# Swapping side chains on a minibinder for a DUF5082 protein

The target is a DUF5082 domain-containing protein from Lachnospiraceae, possibly just one domain of it.

Target sequence: MAKKNDRKEYNKLKKKKADNKKQQEQCQSEIDVLDEKIERLKAAYRKLDDAKEAIDDIKHNQRNMINSDLYQCMWTGSNAQECYDSCESGNLYTAYDGYVSNIDAAEDAINWEINTLKEKMNEKYGVLSGLVNAWDDLCTKIQNFFN

Starting binder: ELEELEELLEELLEDLKPDGDDPESDRDKTFLKKFLEILLKILKKLRKVRDVLKEVLELGSPRIRDAIRSIDDLIEKIEEKLEELLRKILDDLK

This is the structural model for those sequences.
Amino acid sequence: MAKKNDRKEYNKLKKKKADNKKQQEQCQSEIDVLDEKIERLKAAYRKLDDAKEAIDDIKHNQRNMINSDLYQCMWTGSNAQECYDSCESGNLYTAYDGYVSNIDAAEDAINWEINTLKEKMNEKYGVLSGLVNAWDDLCTKIQNFFN
Amino acid sequence: ELEELEELLEELLEDLKPDGDDPESDRDKTFLKKFLEILLKILKKLRKVRDVLKEVLELGSPRIRDAIRSIDDLIEKIEEKLEELLRKILDDLK
């Protein structure tokens, strides 16, 4: 009777320890998912930033090419003039500025999402820390059970 | 859309290769080739941005989705302007 009740309680502690390990594994899996999302967002940020700089450089190269005094272009007429105007200061030139401005906004939005995910990840680390402490307590109880 | 414009640009660049027989014609071809190469670089960058935006849509919040939609609208506007420029170039090459 007493030994049967002691074994039941010992098996209950072992079950709690096994359940704790499963909870730790689930928590760690959730942390890993958040970390992967953060790294993919950081990579997307860098790709957008590179594209922004490249478009800004191209914008200036187009304008400089059109404005060069050393480069007489024999492509003339109303179609050519419309293309030159659009690229120098017109619709295409200003569209590049809009593109750059909206990439800046997307980069800011990415940074806010990264911070949100980091906050969630910090919460998960807090939960994991509590599970590890409970694991250590269960291990001690099991070690001392028949003392 | 962007791929179709890119293919058209690559065909135009092939047609504009200098032949060496007329220095003024070759100079005009060289300038127009540089201009078209810049447009091609823009198209390639815009396509890469669209690929990045698709990936970010799967990861993002409503704020990211709104910003991405705005960029996609601007890419469409730039594409339309580039197509207009290419049509004017084609008209003058005929």
């Amino acid at each position: 009777m007493a030994k049967k009740n002691d074994r039941k309680e010992y098996n209950k502690l072992k079950k709690k320890k096994a359940d704790n390990k499963k909870q730790q594994e689930q928590c760690q899996s959730e942390i890993d998912v958040l970390d992967e999302k953060i790294e993919r967002l950081k990579a997307a940020y860098r790709k957008l930033d590179d594209a922004k700089e490249a478009i800004d450089d191209i914008k200036h190269n187009q304008r400089n090419m059109i404005n060069s005094d050393l480069y007489q272009c024999m492509w003339t007429g109303s179609n050519a003039q419309e293309c030159y105007d659009s690229c120098e200061s017109g619709n295409l030139y200003t569209a590049y500025d809009g593109y750059v401005s909206n990439i800046d906004a997307a980069e800011d939005a990415i940074n806010w999402e990264i911070n949100t995910l980091k906050e969630k990840m910090n919460e998960k680390y807090g939960v994991l820390s509590g599970l590890v402490n409970a694991w250590d307590d269960l291990c001690t109880k099991i070690q001392n059970f028949f003392n | 859309e962007l791929e179709e414009l890119e293919e058209l640009l690559e065909e135009l660049l092939e047609d504009l290769k200098p032949d060496g027989d007329d220095p003024e014609s070759d100079r005009d071809k060289t300038f127009l080739k540089k201009f078209l190469e810049i447009l091609l670089k823009i198209l390639k960058k815009l396509r890469k941005v669209r690929d990045v935006l698709k990936e970010v849509l799967e990861l993002g919040s409503p704020r990211i989705r709104d910003a991405i939609r705005s960029i996609d609208d601007l890419i469409e506007k730039i594409e339309e302007k580039l197509e207009e420029l290419l049509r004017k170039i084609l008209d003058d090459l005929k």

All structures here are computed, so every effect on binding is a prediction, not a measurement.

## Design 1: E55K and K88F

In the binder's second helix, E55 grazes target R40 and K47. In its third, K88 lies against target N79 and C83 and forms a salt bridge with E82. What happens when both are swapped?

Result: Predicted affinity is much lower, and the starting binder stays. The complex cannot be modelled reliably. Lysine near positive R40 and K47 may be repelled, but either swap could be responsible.

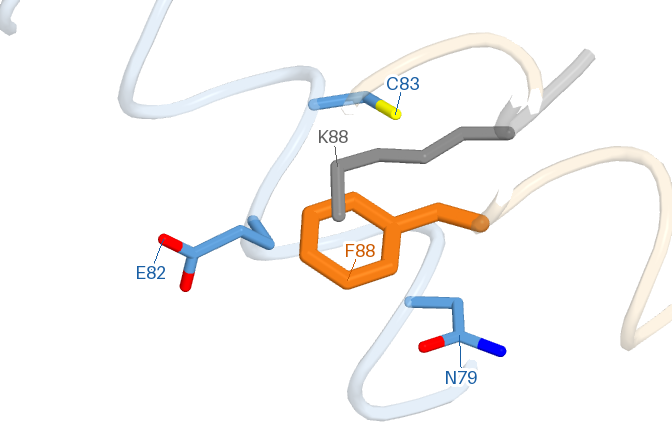
K88F beside target N79, E82 and C83, with the old side chain gray, the new one orange and target residues blue. Only one of the repeated predictions is pictured each time, with dashes for its possible hydrogen bonds; a bond that most other predictions lack is treated as absent in the text.

## Design 2: I38Y and L74Y

Binder I38 touches target Q62 and M65, while binder L74 touches target G98 and N102. How do tyrosines fare here?

Result: Predicted affinity is higher, and both swaps carry forward. The rings keep the old contacts, with Y38 adding target I58 and N61 and Y74 adding target Y99. Broader coverage of the target's helices probably helps, though the credit cannot be divided.

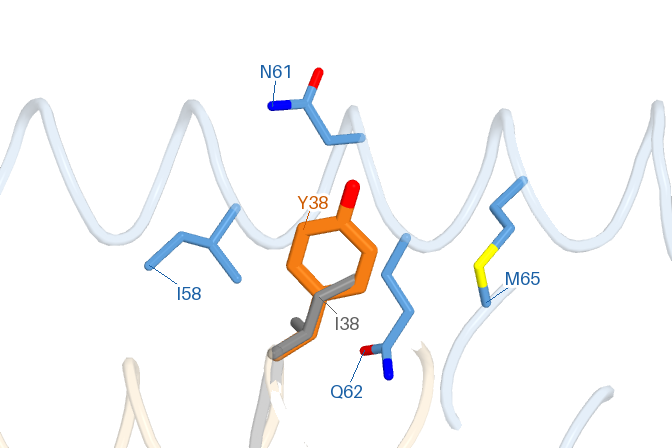
I38Y with target I58, N61, Q62 and M65.

## Design 3: I64L and D92N

Binder I64 meets target A109, I110 and E113. Near the binder's end, D92 hydrogen-bonds to target W75 and N79. Do two conservative swaps matter?

Result: The pair lowers predicted affinity. L64 loses target E113, and N92 keeps the bond to target W75 but loses N79. Either loss could contribute.

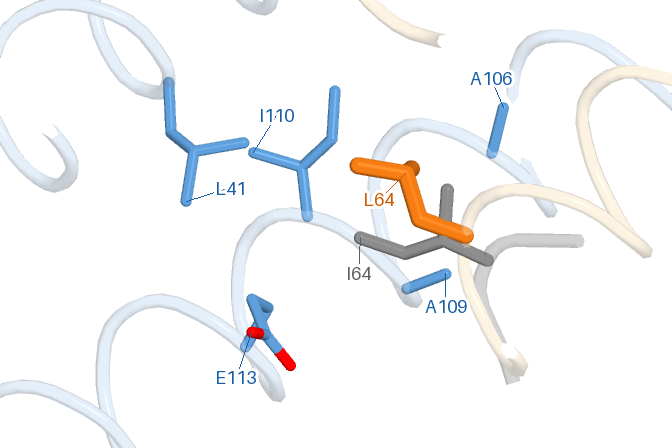
I64L with target L41, A106, A109, I110 and E113.

## Design 4: D92V

What if binder D92, with its hydrogen bonds to target W75 and N79, becomes valine?

Result: Predicted affinity drops sharply. V92 touches target W75, but its side chain cannot hydrogen-bond, and binder K88 and F35 also lose some packing. Aspartate seems to anchor this end of the helix.

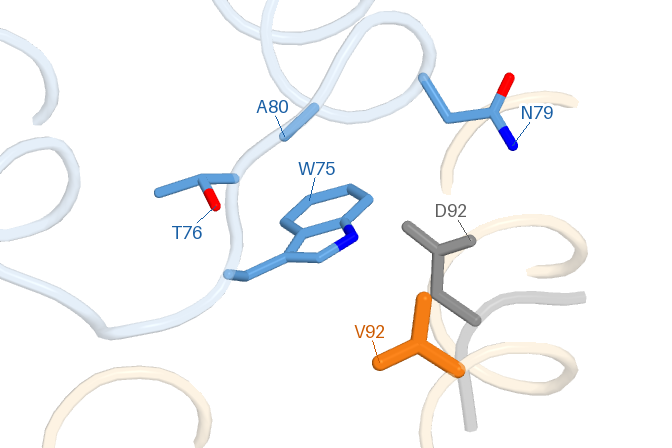
D92V with target W75, T76, N79 and A80.

## Design 5: E55K, L82D and D92T

In the best design so far, binder E55 forms a salt bridge with target R40, L82 rests on target L92, and D92 bonds to target W75 and N79. What do these three swaps do?

Result: Predicted affinity is far lower, with no trustworthy model of the complex. Plausible causes include like charges facing each other, an acid against leucine, and the missing aspartate anchor.

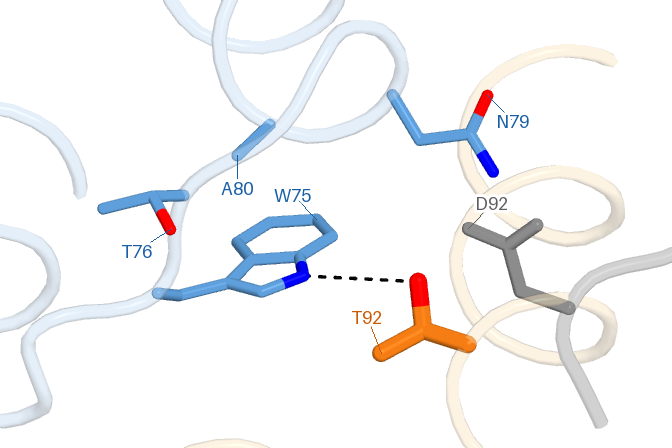
D92T with target W75, T76, N79 and A80.

## Design 6: F35Y and I75V

Binder F35 sits among target Q62, M65, C83 and C87, and binder I75 touches target Y99. What comes of adding a hydroxyl to one and trimming the other?

Result: Predicted affinity is about the same, so neither is kept. Y35 hydrogen-bonds to target Q62 and trades C87 for I66, while V75 still reaches target Y99. Both appear to do much the same job as before.

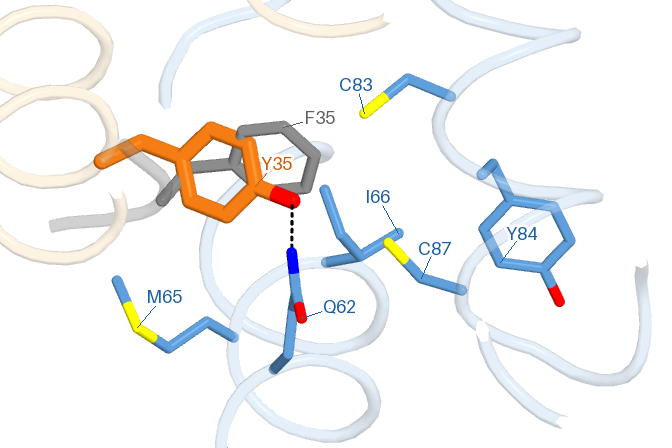
F35Y with target Q62, M65, I66, C83, Y84 and C87.

## Design 7: L32F and S70L

Binder L32 leans on target W75, and binder S70 hydrogen-bonds to target N102. Does extra hydrophobic bulk make a difference?

Result: Predicted affinity hardly moves, and the swaps are dropped. Each larger residue touches the same partner as before. The lost serine bond may matter little, or be offset by new bonds from binder Y38 to the target backbone.

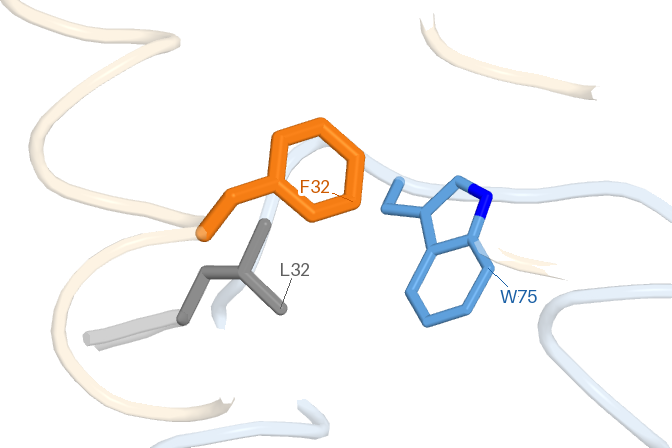
L32F with target W75.

## Design 8: I42L

Binder I42 nestles against target I55, I58 and Y96. How does its isomer compare?

Result: Predicted affinity is essentially unchanged, and isoleucine stays. Leucine meets the same residues, suggesting that this hydrophobic patch accepts either branching pattern.

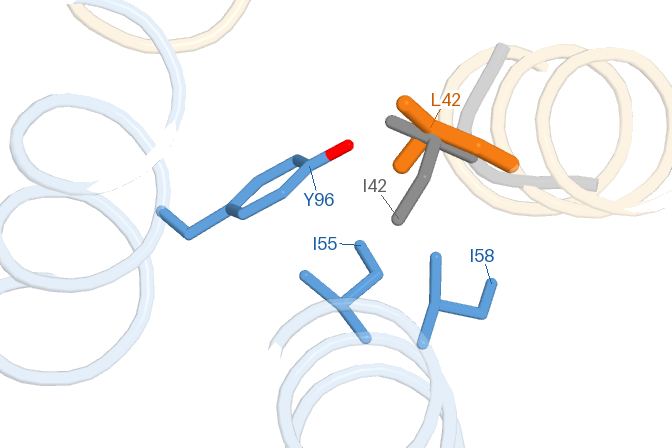
I42L with target I55, I58 and Y96.

## Design 9: L53I, L85K and K88R

Binder L53 brushes target L48, L85 touches target C83, and K88 pairs with target E82. What follows from reshaping the first and making the others lysine and arginine?

Result: Predicted affinity is much lower. I53 has no lasting target contact, yet K85 and R88 both form salt bridges with target E82 and add hydrogen bonds. The contacts do not explain a drop this large.

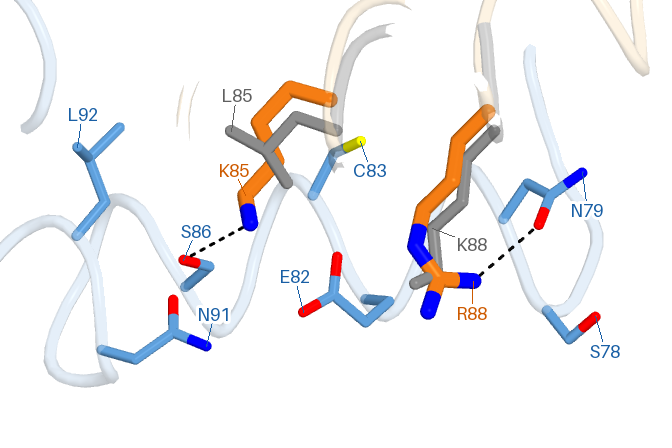
K88R and L85K with target S78, N79, E82, C83, S86, N91 and L92.

## Design 10: I42Y and V56T

Binder I42 covers target I55, I58 and Y96, while binder V56 only skims target A44. How do two hydroxyl-bearing replacements fare?

Result: Predicted affinity falls. Y42 gains no new partners, and T56 stays peripheral. Binder I71 and I78 lose contact with target I103 and Y96 respectively, so the ring may be crowding the helices.

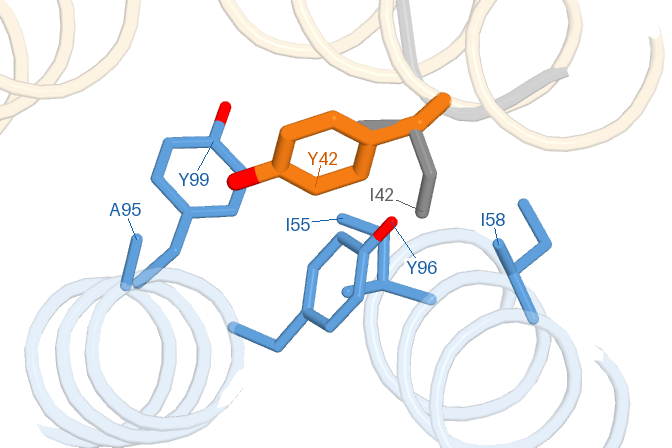
I42Y with target I55, I58, A95, Y96 and Y99.

## Design 11: L9I, F35S and V49L

Binder L9, in the first helix, makes no steady target contact. F35 lies among target Q62, M65, C83 and C87, and V49 touches target L48. What do these swaps bring?

Result: Predicted affinity is lower. I9 stays clear of the target, S35 loses the ring's contacts, and L49 shifts to target A51, Y99 and I103. The vacated aromatic site is a likely cost, though not an isolated one.

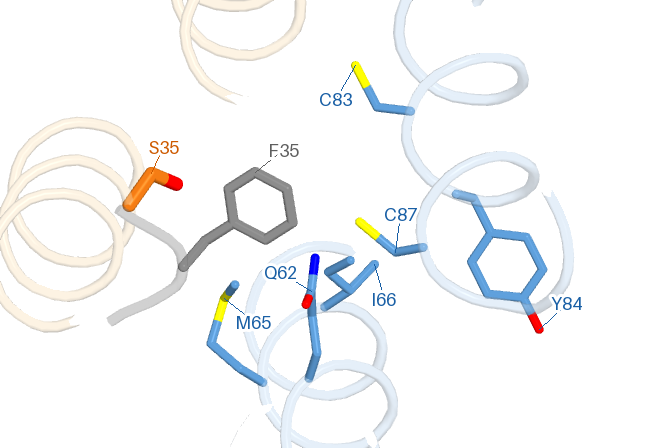
F35S with target Q62, M65, I66, C83, Y84 and C87.

## Design 12: I42R, E55F and L82Y

Binder I42 and L82 touch hydrophobic target residues, including I55 and L92, while binder E55 pairs with target R40. What if all three grow?

Result: There is a steep fall in predicted affinity. R42 leaves target I55 and bonds to Q62, Y82 bonds to target Y96, and F55 trades the salt bridge for target A44. Binder E58 also loses its bridge to target R40. Placing arginine's charge in a hydrophobic patch may add to the cost.

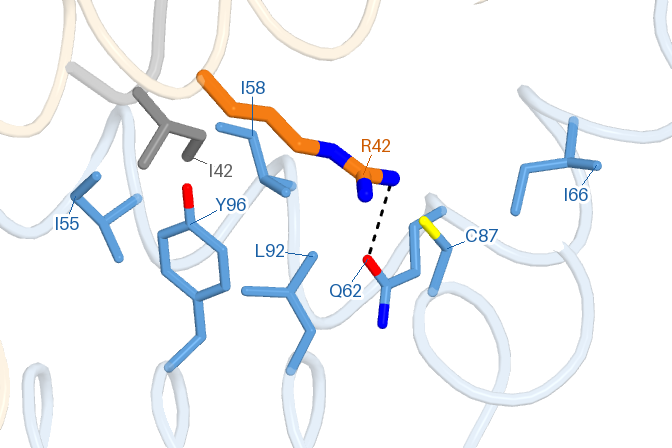
I42R with target I55, I58, Q62, I66, C87, L92 and Y96.

## Design 13: K45V

Binder K45 lies across target A54 and I55. What does a short, uncharged side chain do here?

Result: Predicted affinity rises, making this the best design so far. V45 keeps target I55 and exchanges A54 for A51. These nonpolar neighbours offer lysine no charge partner, so compact valine probably suits them better.

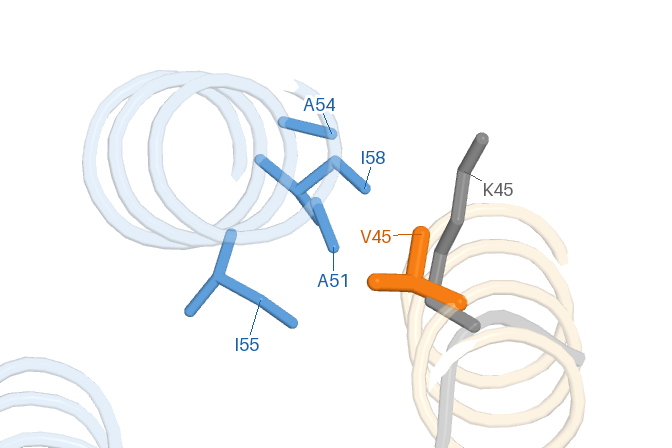
K45V with target A51, A54, I55 and I58.

## Design 14: Y74I and K88R

Binder Y74 spans target A95, G98, Y99 and N102, and binder K88 forms its salt bridge with target E82. How do isoleucine and arginine compare?

Result: Predicted affinity holds level, and neither is adopted. I74 retains only target G98 and Y99, while R88 exchanges the salt bridge for hydrogen bonding to target N79. The effects may cancel, or both may be small.

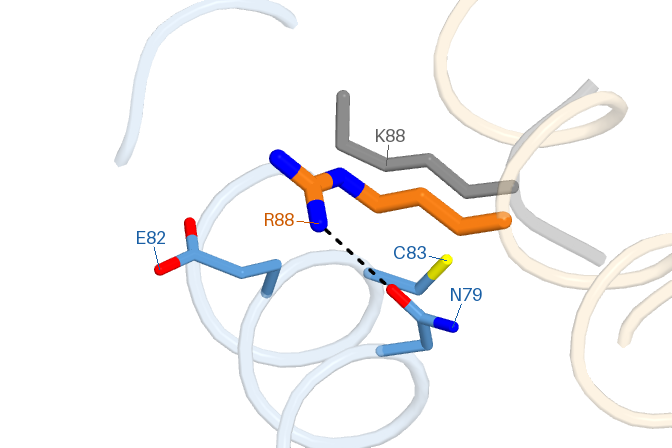
K88R with target N79, E82 and C83.

## Design 15: E24D, I75T and K88N

Binder E24 grazes target M74, I75 touches target Y99, and K88 contacts target N79, E82 and C83. What happens when all three get smaller?

Result: Predicted affinity is higher, and all three carry forward. D24 settles against target M74, T75 eases away from target Y99, and N88 keeps only target N79. Binder F31, L53 and V56 gain contacts with target W75, L48 and L41 respectively. Better overall seating may explain the gain, which comes despite losing a salt bridge.

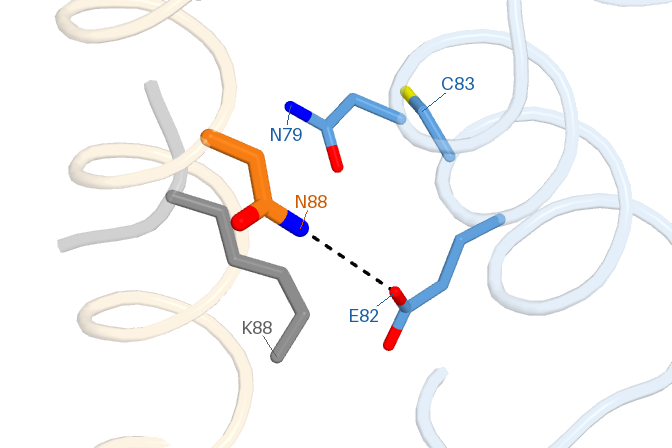
K88N with target N79, E82 and C83.

## Design 16: E55L, L59F and S70D

Binder E55 pairs with target R40, L59 touches target R40 and L41, and S70 bonds to target N102. What does this combination change?

Result: Predicted affinity stays much the same, so nothing is kept. L55 loses target contact and D70 loses the bond, but F59 extends to target K37, E113 and L117. That reach, plus binder E58 pairing with target R40, may compensate.

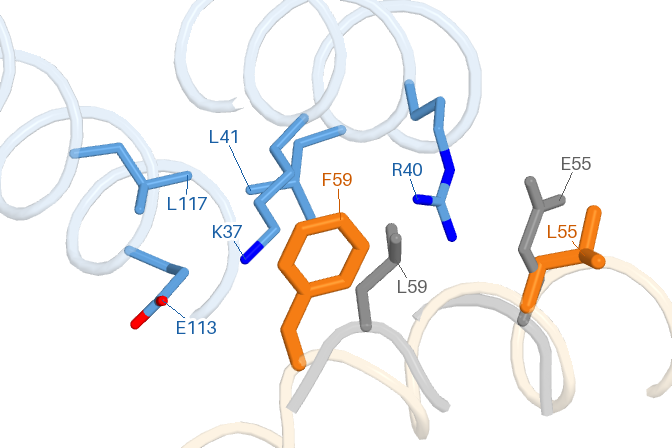
L59F and E55L with target K37, R40, L41, E113 and L117.

## Design 17: K81E

Binder K81 forms a salt bridge with target E82, bonds to S86 and touches L92. What does reversing its charge do?

Result: Predicted affinity shows no real change, and lysine stays. E81 loses the bridge but keeps target S86 and L92 and adds N91. Pairing with target E82 again looks dispensable.

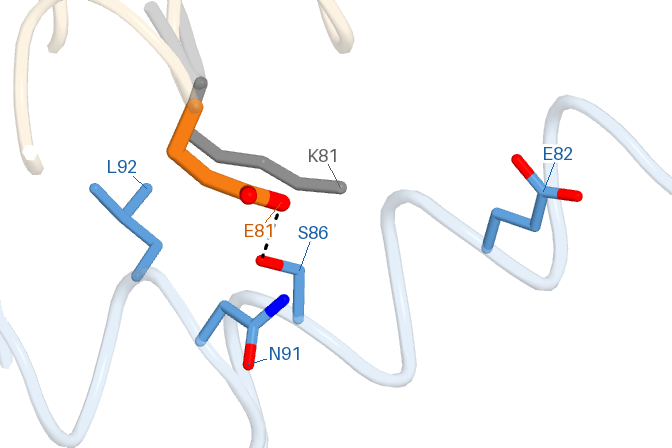
K81E with target E82, S86, N91 and L92.

## Design 18: V49L

Binder V49 sits against target L48 and Y99. How does leucine fare as the only swap?

Result: Predicted affinity goes down. L49 adds target I103, but binder L53 and V56 lose target L48 and L41. The longer side chain may prop the helix away, which could also have contributed in Design 11.

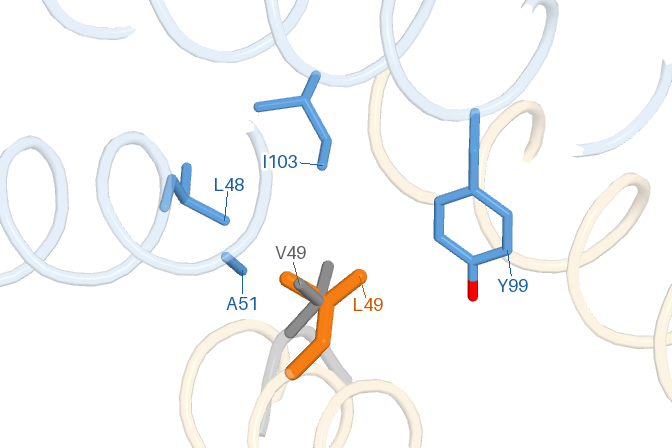
V49L with target L48, A51, Y99 and I103.

## The final binder

Design 15 is the best overall. It carries E24D, I38Y, K45V, L74Y, I75T and K88N, with a confidently modelled interface and much higher predicted affinity than the start.

Final sequence: ELEELEELLEELLEDLKPDGDDPDSDRDKTFLKKFLEYLLKILKVLRKVRDVLKEVLELGSPRIRDAIRSIDDYTEKIEEKLEELLRNILDDLK

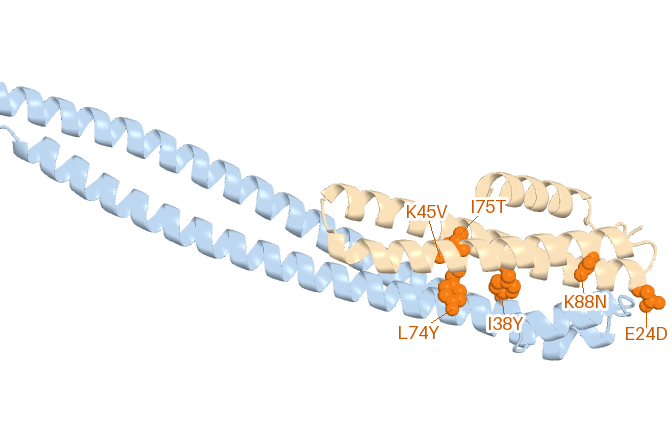
The final complex, with the target pale blue, the binder pale orange and changed side chains as orange spheres.

## What this target wants

The binder's second and third helices carry the interface. Along the second, the predictions favor an aromatic at 35 near target M65 and C83, isoleucine or leucine at 42 against target I55, I58 and Y96, and compact valines at 45 and 49. Tyrosines at binder 38 and 74 are favored as a pair, though 74 may also accept isoleucine.

On the third helix, the predictions favor D92 bonding to target W75 and N79. Salt bridges to target E82 appear optional, and a small polar residue at binder 88 works alongside D24 and T75.

The predictions argue against valine at binder 92 and leucine at 49. Less certainly, because other swaps came along, they disfavor serine at 35, tyrosine or arginine at 42, and lysine at 55, facing target R40. Overall, they favor side chains that fit without displacing their neighbours over simply adding contacts.